# Substitutions in a nanobody against a Nif11 domain protein

The target is a Nif11 domain-containing protein from Cyanobacteriota, possibly just one domain of it. The binder is a 118-residue nanobody.

Target sequence: MSQSTLTISGLEDFMQLVLEDQVLQDKLQACPDEESLVSCVVQLGQEKGYRFTDEEVREKLAQIREEHEFTYPLSDVPPQILYFY

Starting nanobody: QVQLVESGGGLVQAGGSLRLSCAASGSTFIILGMGWYRQAPGKERELVAAIDENTGSTYYADSVKGRFTISRDNAKNTVYLQMNSLKPEDTAVYYCAAKLLFRIENYWGQGTQVTVSS

This is the structural model for those sequences.
Amino acid sequence: MSQSTLTISGLEDFMQLVLEDQVLQDKLQACPDEESLVSCVVQLGQEKGYRFTDEEVREKLAQIREEHEFTYPLSDVPPQILYFY
Amino acid sequence: QVQLVESGGGLVQAGGSLRLSCAASGSTFIILGMGWYRQAPGKERELVAAIDENTGSTYYADSVKGRFTISRDNAKNTVYLQMNSLKPEDTAVYYCAAKLLFRIENYWGQGTQVTVSS
């Protein structure tokens, strides 16, 4: 595959934006279930100019749930305790 | 939106036991992990025990290992802290906390008082 086929999903960039934006956080946390959350992420991403699919969001959420200790923006990689700090 | 409500605190004599409960409601599917902190008067809030929602892995502060046990029910919306062999130094307000998807900071309950008399 040529480098011109790289997927620039924007999902990673959008997730970073969410961590910095309380309004987006509140909207996403108001979703009643994970299926609705996936749709909300896609819709809010589109409103902010990002392009990614439902499948990309589902895969990212599963990754976060298994590796949530690595989603912090800080330079130190925290042990499980630091997630609650 | 997530709400956390603690219960089960009270007055108990040293050597006794208490069981704290923390019921989560609202969009609980976004909870990554839950835990218990405590704060004694004039002291900083400290992490006591935690449980990862996905893996079920647990953590305990050294001061409570072997005496306290954190667990969750099968519905995954309530966690418990079983506190055995209580000591006066365990006296504190105990706070339930949850780590949520899309947020850096914990969500906190209102706290429940635990008082251990000698």

The site is largely helical, with hydrophobic target residues such as Leu28, Leu37 and Leu61 alongside polar Gln29, Arg65 and His68. Numbering is sequential along each chain rather than by an antibody scheme. All structures and outcomes here are model predictions, not experimental results.

Each trial modifies the current lead, initially the starting nanobody, and is compared with it. Substitutions are always in the binder.

## Trial 1: p.Gly33Ser and p.Asp52Arg

Gly33 (CDR1) has no steady contact, and Asp52 (CDR2) grazes target His68. Hypothetically, would these substitutions make binding worse or better?

Result: Predicted better, and both carry forward. Ser33 hydrogen-bonds to target His68. Arg52 bonds to the target backbone at His68 and Thr71 and packs against His68, Glu69 and Pro73. Replacing a negative charge with a long, positive side chain plausibly suits Glu69's surroundings.

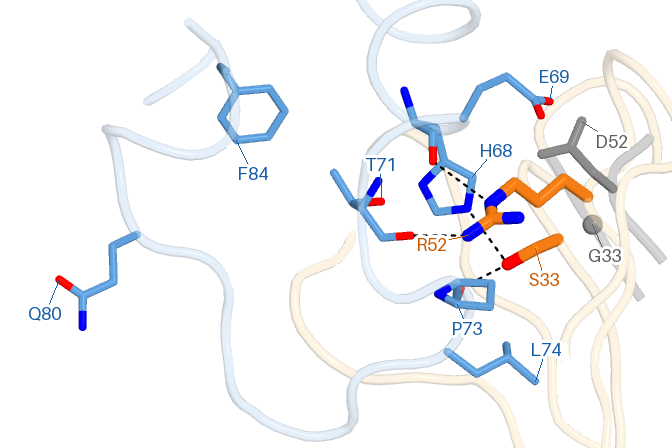
The p.Asp52Arg and p.Gly33Ser substitutions near target His68, Glu69 and Pro73, with old side chains gray, new ones orange and target residues blue. Throughout, dashed lines are the polar contacts of just the one model drawn; only those that persist from model to model count as bonds in the text.

## Trial 2: p.Ser33Gly and p.Lys99Arg

Ser33 bonds to target His68, while Lys99 (CDR3) rests against His68 and bonds to the target's Ser75 backbone. What happens to binding with this pair?

Result: Predicted binding decreases, so the current lead stays. Gly33 only brushes His68, and Arg99 keeps its packing but not the Ser75 bond. Either lost hydrogen bond could be responsible.

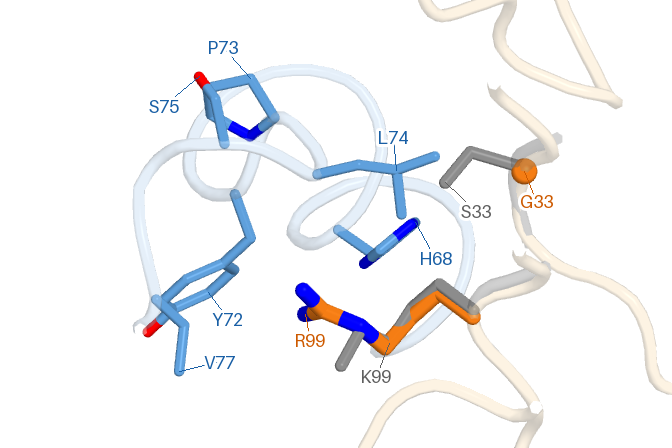
The p.Lys99Arg and p.Ser33Gly substitutions near target His68 and Ser75.

## Trial 3: p.Ser57Asn and p.Asn106Leu

Ser57 (CDR2) hydrogen-bonds to target Glu69, and Asn106 (CDR3) to the target's Leu74 backbone. What would you expect from these replacements?

Result: Expect roughly unchanged binding; neither is kept. Both positions lose steady contact, suggesting that their bonds contribute little.

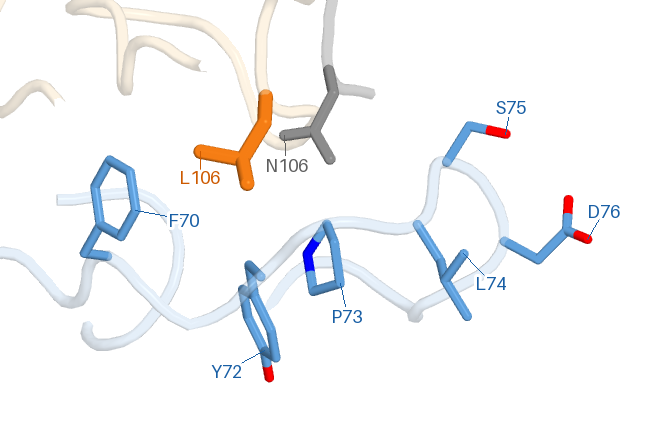
The p.Asn106Leu substitution near target Leu74 and Ser75.

## Trial 4: p.Ile30Pro and p.Tyr107Lys

Ile30 (CDR1) packs against target Gln29, which Tyr107 (CDR3) only skims. Is this pair an upgrade?

Result: No, a large predicted downgrade, and it is dropped. The binder cannot be placed with confidence. Proline may distort CDR1 by restricting its backbone, but no contacts are available to test that idea.

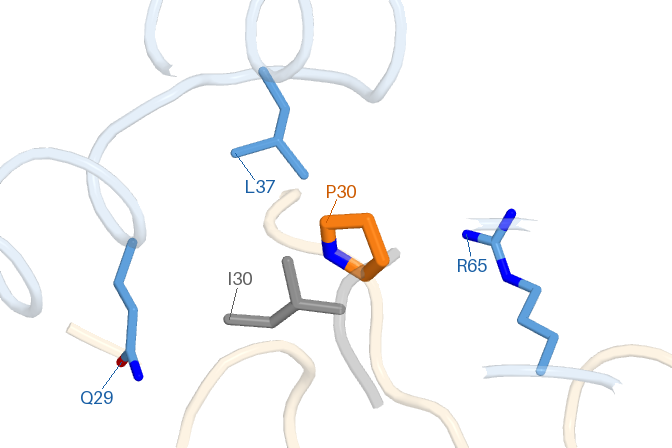
The p.Ile30Pro substitution near target Gln29, Leu37 and Arg65.

## Trial 5: p.Lys99Phe and p.Phe102Tyr

Lys99 contacts target His68 and Ser75. Phe102 (CDR3) sits among target Met15, Val18, Leu28, Leu37 and Leu61. Would these substitutions make binding worse or better?

Result: Predicted worse, so neither is kept. The pose shifts, and Phe99 trades the Ser75 bond for packing against target Val77 and Gln80. Tyr102 bonds to Leu28's backbone but leaves Met15, Val18 and Leu61. Its hydroxyl may fit poorly in this hydrophobic pocket.

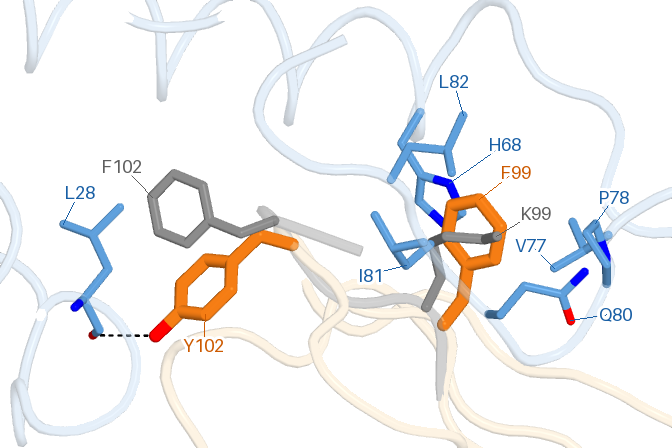
The p.Phe102Tyr and p.Lys99Phe substitutions near target Leu28, His68 and Val77.

## Trial 6: p.Phe29Lys and p.Leu32Trp

In CDR1, Phe29 covers target Cys31 through Glu34 and Leu37, while Leu32 meets target Ile64, Arg65 and His68. What happens to binding after these changes?

Result: Predicted binding falls sharply, and the current lead stays. The binder adopts a different pose, with Lys29 grazing target Leu19 and Trp32 against target Val18 and Gln25. Added charge or bulk probably disrupts CDR1's original fit.

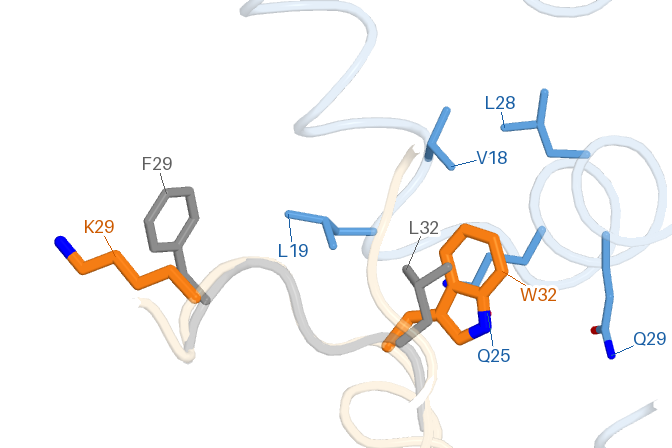
The p.Phe29Lys and p.Leu32Trp substitutions near target Val18, Leu19 and Gln25, with the old binder laid onto the new pose.

## Trial 7: p.Ile30Met and p.Phe102Val

Ile30 lies against target Gln29, and Phe102 occupies the hydrophobic pocket around target Leu28. What would you expect from this combination?

Result: Expect stronger binding, probably; both carry forward. Met30 adds target Leu37, Val102 retains only Leu28, and binder Tyr107 gains a hydrogen bond to Gln29. Flexible methionine may make up for some lost packing, so the pocket apparently need not be filled.

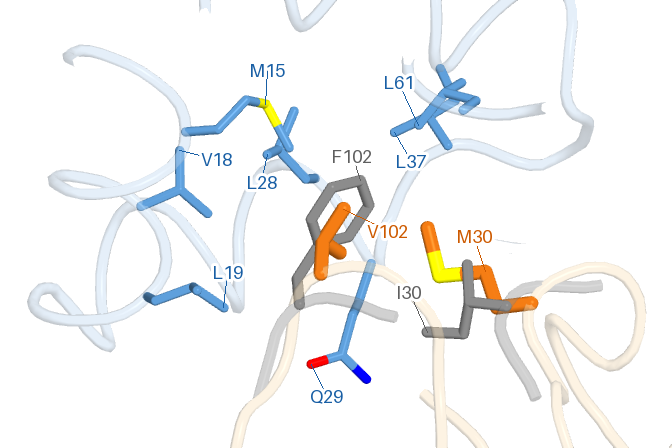
The p.Phe102Val and p.Ile30Met substitutions near target Leu28, Gln29 and Leu37.

## Trial 8: p.Phe29Trp and p.Leu100Trp

Phe29 covers target Pro32 through Glu34 and Leu37. Leu100 (CDR3) hardly reaches target Gln29. Are two tryptophans an upgrade?

Result: No, a large predicted downgrade, and both are dropped. Trp29 keeps that packing and bonds to the target backbone at Cys31 and Pro32. Trp100 meets Gln29, while binder Arg103 stops packing there. The contacts do not explain so large a decline, though crowding might.

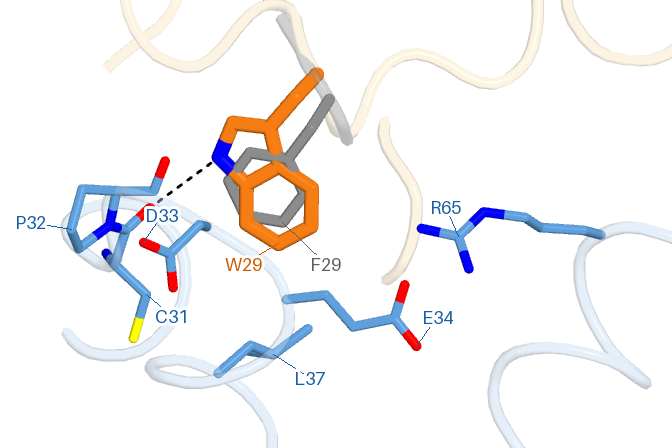
The p.Phe29Trp substitution near target Cys31, Pro32 and Leu37.

## Trial 9: p.Lys99Arg and p.Tyr107His

Lys99 contacts target His68, Leu74 and Ser75, and Tyr107 bonds to target Gln29. Would these substitutions make binding worse or better?

Result: Neither, in the prediction, so the current lead stays. Arg99 keeps only His68, and His107 has no steady contact. New bonds from binder Tyr37 and Asn106 to Ser75's backbone may compensate. Tolerance of Arg99 here points toward losing Ser33 as the cost in trial 2.

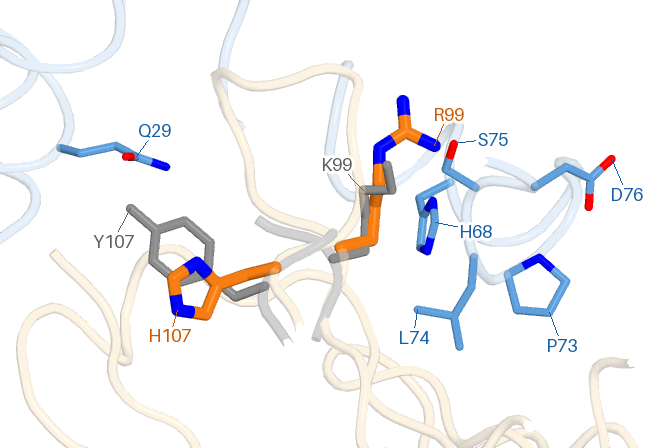
The p.Lys99Arg and p.Tyr107His substitutions near target Gln29, His68 and Ser75.

## Trial 10: p.Asn54Gly and p.Ile104Arg

Asn54 (CDR2) lightly touches target Arg65, Glu66 and Glu69, while Ile104 (CDR3) rests on target Leu19. What happens to binding with this pair?

Result: Predicted binding increases, and both carry forward. Gly54 grazes Glu69. Arg104 packs against target Pro78 and bonds through its own backbone to target Gln25. Glycine may ease the CDR2 turn, and arginine may suit the acidic target, but their effects cannot be separated.

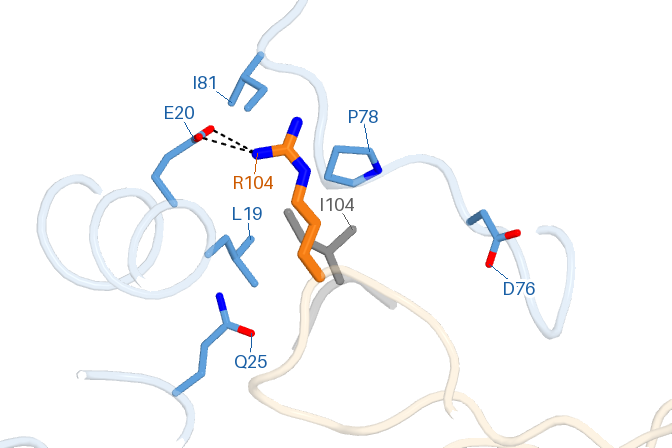
The p.Ile104Arg substitution near target Leu19, Gln25 and Pro78.

## Trial 11: p.Tyr59Phe and p.Tyr107Arg

Tyr59 (CDR2) packs against target Tyr72 and Pro73, and Tyr107 bonds to target Gln29. What would you expect from these replacements?

Result: Expect about the same binding; neither is kept. Phe59 preserves both contacts, suggesting that the hydroxyl is dispensable. Arg107 loses the Gln29 bond without evident cost.

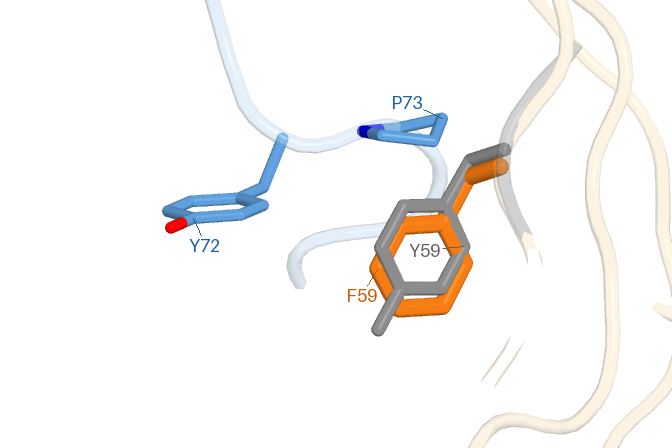
The p.Tyr59Phe substitution near target Tyr72 and Pro73.

## Trial 12: p.Ser57Arg and p.Leu100Val

Ser57 bonds to target Glu69, and Leu100 now packs against target Gln29. Is this pair an upgrade?

Result: Yes, a predicted upgrade, and both carry forward. Arg57 bonds to Glu69's backbone and lies against target Phe70. Val100 eases away from Gln29, while binder Leu101 gains a backbone bond to it. Longer reach at 57 and less bulk at 100 may both help.

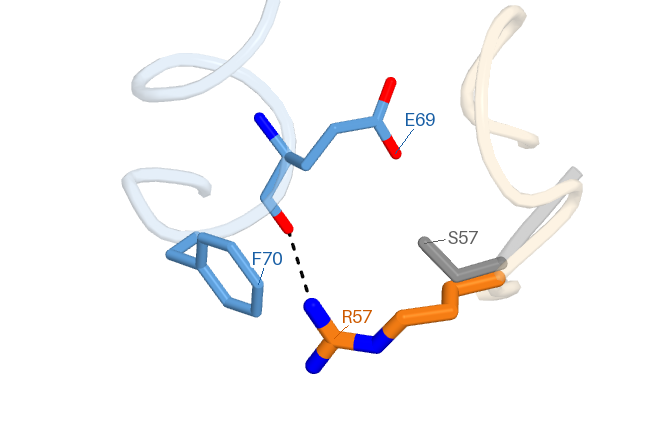
The p.Ser57Arg substitution near target Glu69 and Phe70.

## Trial 13: p.Phe29Lys and p.Arg52Asn

Phe29 covers the target's Pro32 loop and Leu37, while Arg52 bonds to the target backbone at His68 and Glu69. Would these substitutions make binding worse or better?

Result: Predicted much worse, so neither is kept. The pose shifts, and Lys29 merely brushes target Pro32 and Arg65. Asn52 bonds to His68 but loses Glu69. Weakening two anchors together probably unseats the binder.

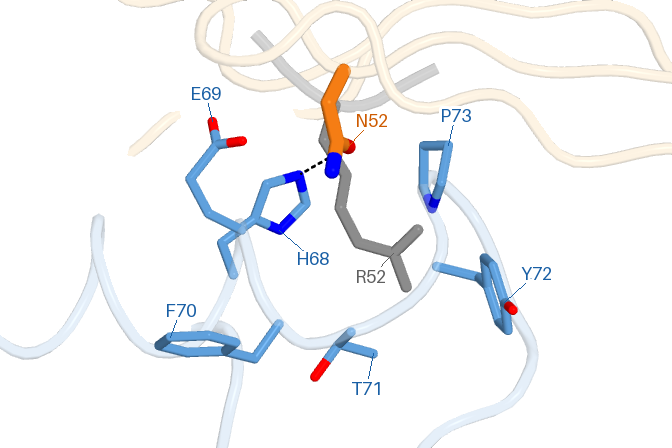
The p.Arg52Asn substitution near target His68, Glu69 and Pro73.

## Trial 14: p.Leu32Ser and p.Val102Phe

Leu32 packs against target Arg65 and His68, and Val102 against target Leu28. What happens to binding after these changes?

Result: Predicted binding drops steeply, and the current lead stays. Phe102 refills the pocket, but Ser32 has no steady contact, the pose shifts and binder Ser33 loses its His68 bond. Earlier leads accommodated Phe102, making Ser32 the likelier cause.

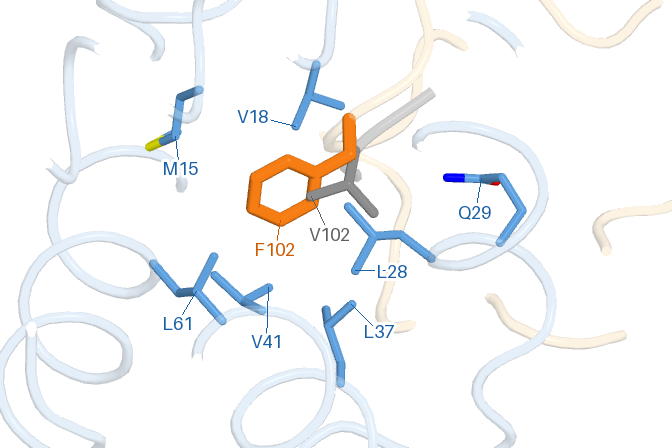
The p.Val102Phe substitution near target Met15, Leu28 and Leu61.

## Trial 15: p.Ser27Thr and p.Phe29Val

Ser27 (CDR1) bonds to the target's Cys31 backbone, and Phe29 spans target Pro32 through Glu34 and Leu37. What would you expect from this combination?

Result: Expect much weaker binding; both are dropped. Thr27 bonds to the target's Gln29 backbone instead and adds packing nearby. Val29 packs only against target Asp33, and is probably too small to replace the ring.

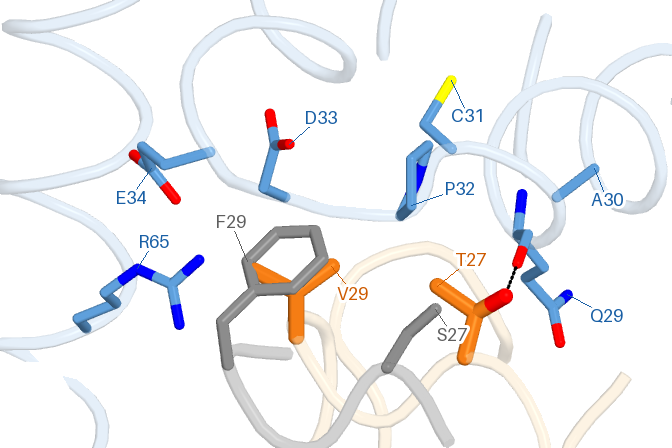
The p.Phe29Val and p.Ser27Thr substitutions near target Gln29, Pro32 and Asp33.

## Trial 16: p.Tyr59Thr and p.Tyr107Leu

Tyr59 rests on target Tyr72, and Tyr107 packs against and bonds to target Gln29. Is this pair an upgrade?

Result: No, a predicted downgrade, so neither is kept. Thr59 meets target Pro73 instead, Leu107 grazes Gln29, and binder Leu101 and Arg104 lose backbone bonds. Since position 107 tolerated histidine and arginine, losing the ring at 59 may matter more.

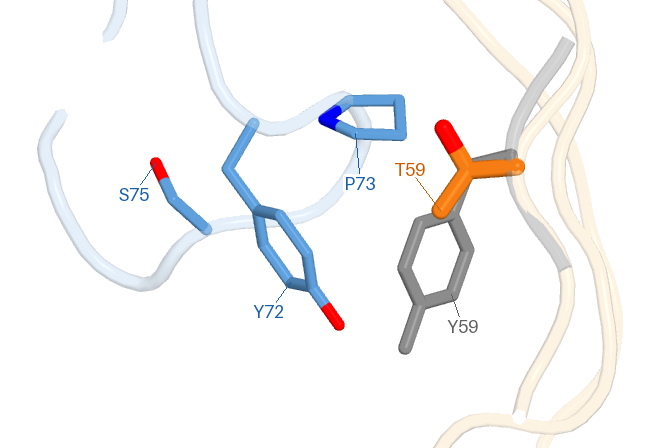
The p.Tyr59Thr substitution near target Tyr72 and Pro73.

## Trial 17: p.Val100Phe and p.Leu101Gln

Val100 skims target Gln29. Leu101 (CDR3) bonds to Gln29 through its backbone and packs against target Leu61, Ile64 and Arg65. Would these substitutions make binding worse or better?

Result: Predicted far worse, and the current lead stays. Phe100 adds no firm contact. Gln101 bonds to Leu61's backbone but loses Ile64 and the Gln29 bond. A polar amide likely suits this hydrophobic patch poorly, though bulk at 100 may contribute.

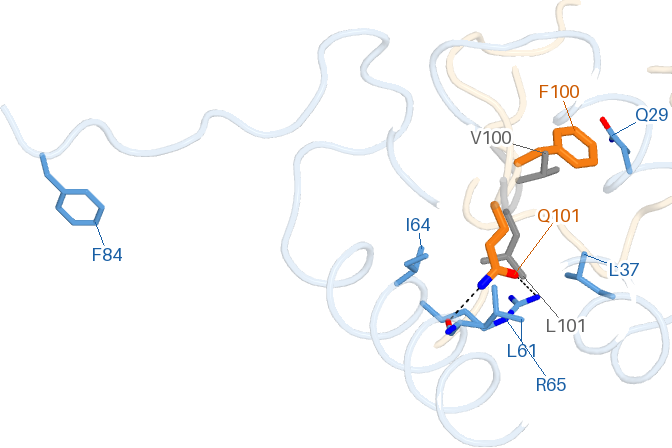
The p.Leu101Gln and p.Val100Phe substitutions near target Gln29, Leu61 and Ile64.

## Trial 18: p.Leu32Ser and p.Glu53Asn

Leu32 lies against target Arg65 and His68, while Glu53 (CDR2) hardly touches target Glu69. What happens to binding with this pair?

Result: Predicted binding decreases greatly, and both are dropped. Ser32 keeps both neighbors and bonds to His68, while Asn53 has no steady contact. As in trial 14, the pose shifts and binder Ser33 loses its His68 bond, suggesting that leucine helps position CDR1.

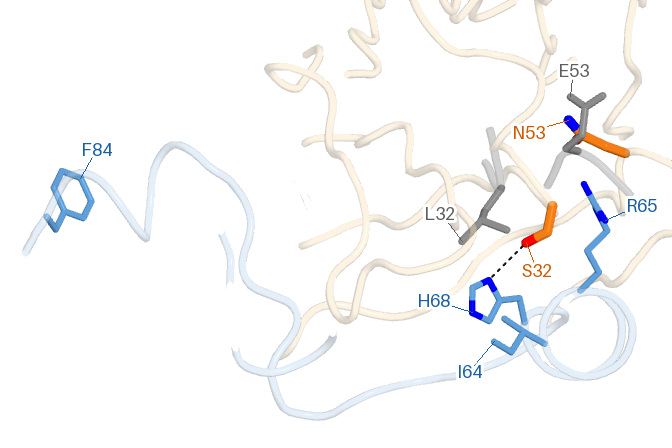
The p.Leu32Ser and p.Glu53Asn substitutions near target Arg65 and His68.

## The final design

The overall best comes from trial 12 and carries p.Ile30Met, p.Gly33Ser, p.Asp52Arg, p.Asn54Gly, p.Ser57Arg, p.Leu100Val, p.Phe102Val and p.Ile104Arg. It is predicted to bind far better than the starting nanobody, with a confidently modelled interface.

Final sequence: QVQLVESGGGLVQAGGSLRLSCAASGSTFMILSMGWYRQAPGKERELVAAIREGTGRTYYADSVKGRFTISRDNAKNTVYLQMNSLKPEDTAVYYCAAKVLVRRENYWGQGTQVTVSS

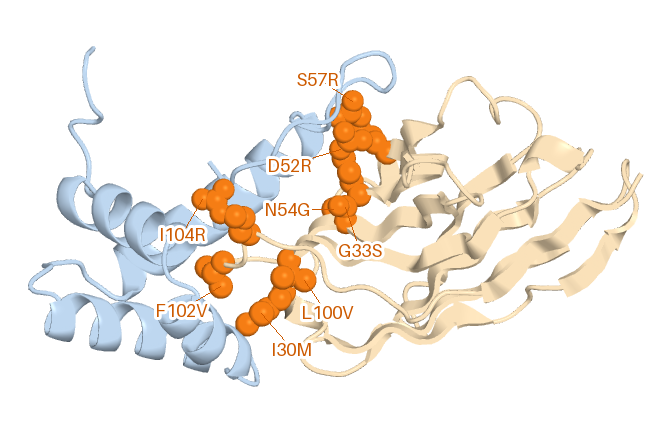
The whole final complex, with the target pale blue, the binder pale orange and side chains that differ from the start as orange spheres.

## What this target wants

Substitutions came in pairs, so individual preferences are inferences. The predictions favor three hydrophobic binder anchors: Phe29 on target Pro32 through Glu34 and Leu37, Leu32 on target Arg65 and His68, and Leu101 on target Leu61, Ile64 and Arg65. Every trial replacing one is predicted to fare far worse.

Around these, they favor a small hydrogen-bonding serine at binder position 33 for target His68, arginines at 52 and 57 reaching the target backbone around Glu69, and an aromatic ring at 59 against target Tyr72. Binder Met30, Gly54 and Arg104 accompany predicted gains, as do compact valines at 100 and 102. Position 107 appears more forgiving.

The predictions argue against proline at binder position 30, large aromatics at 100, tyrosine at 102, and trading a hydrophobic anchor for a polar side chain, even one that adds a hydrogen bond.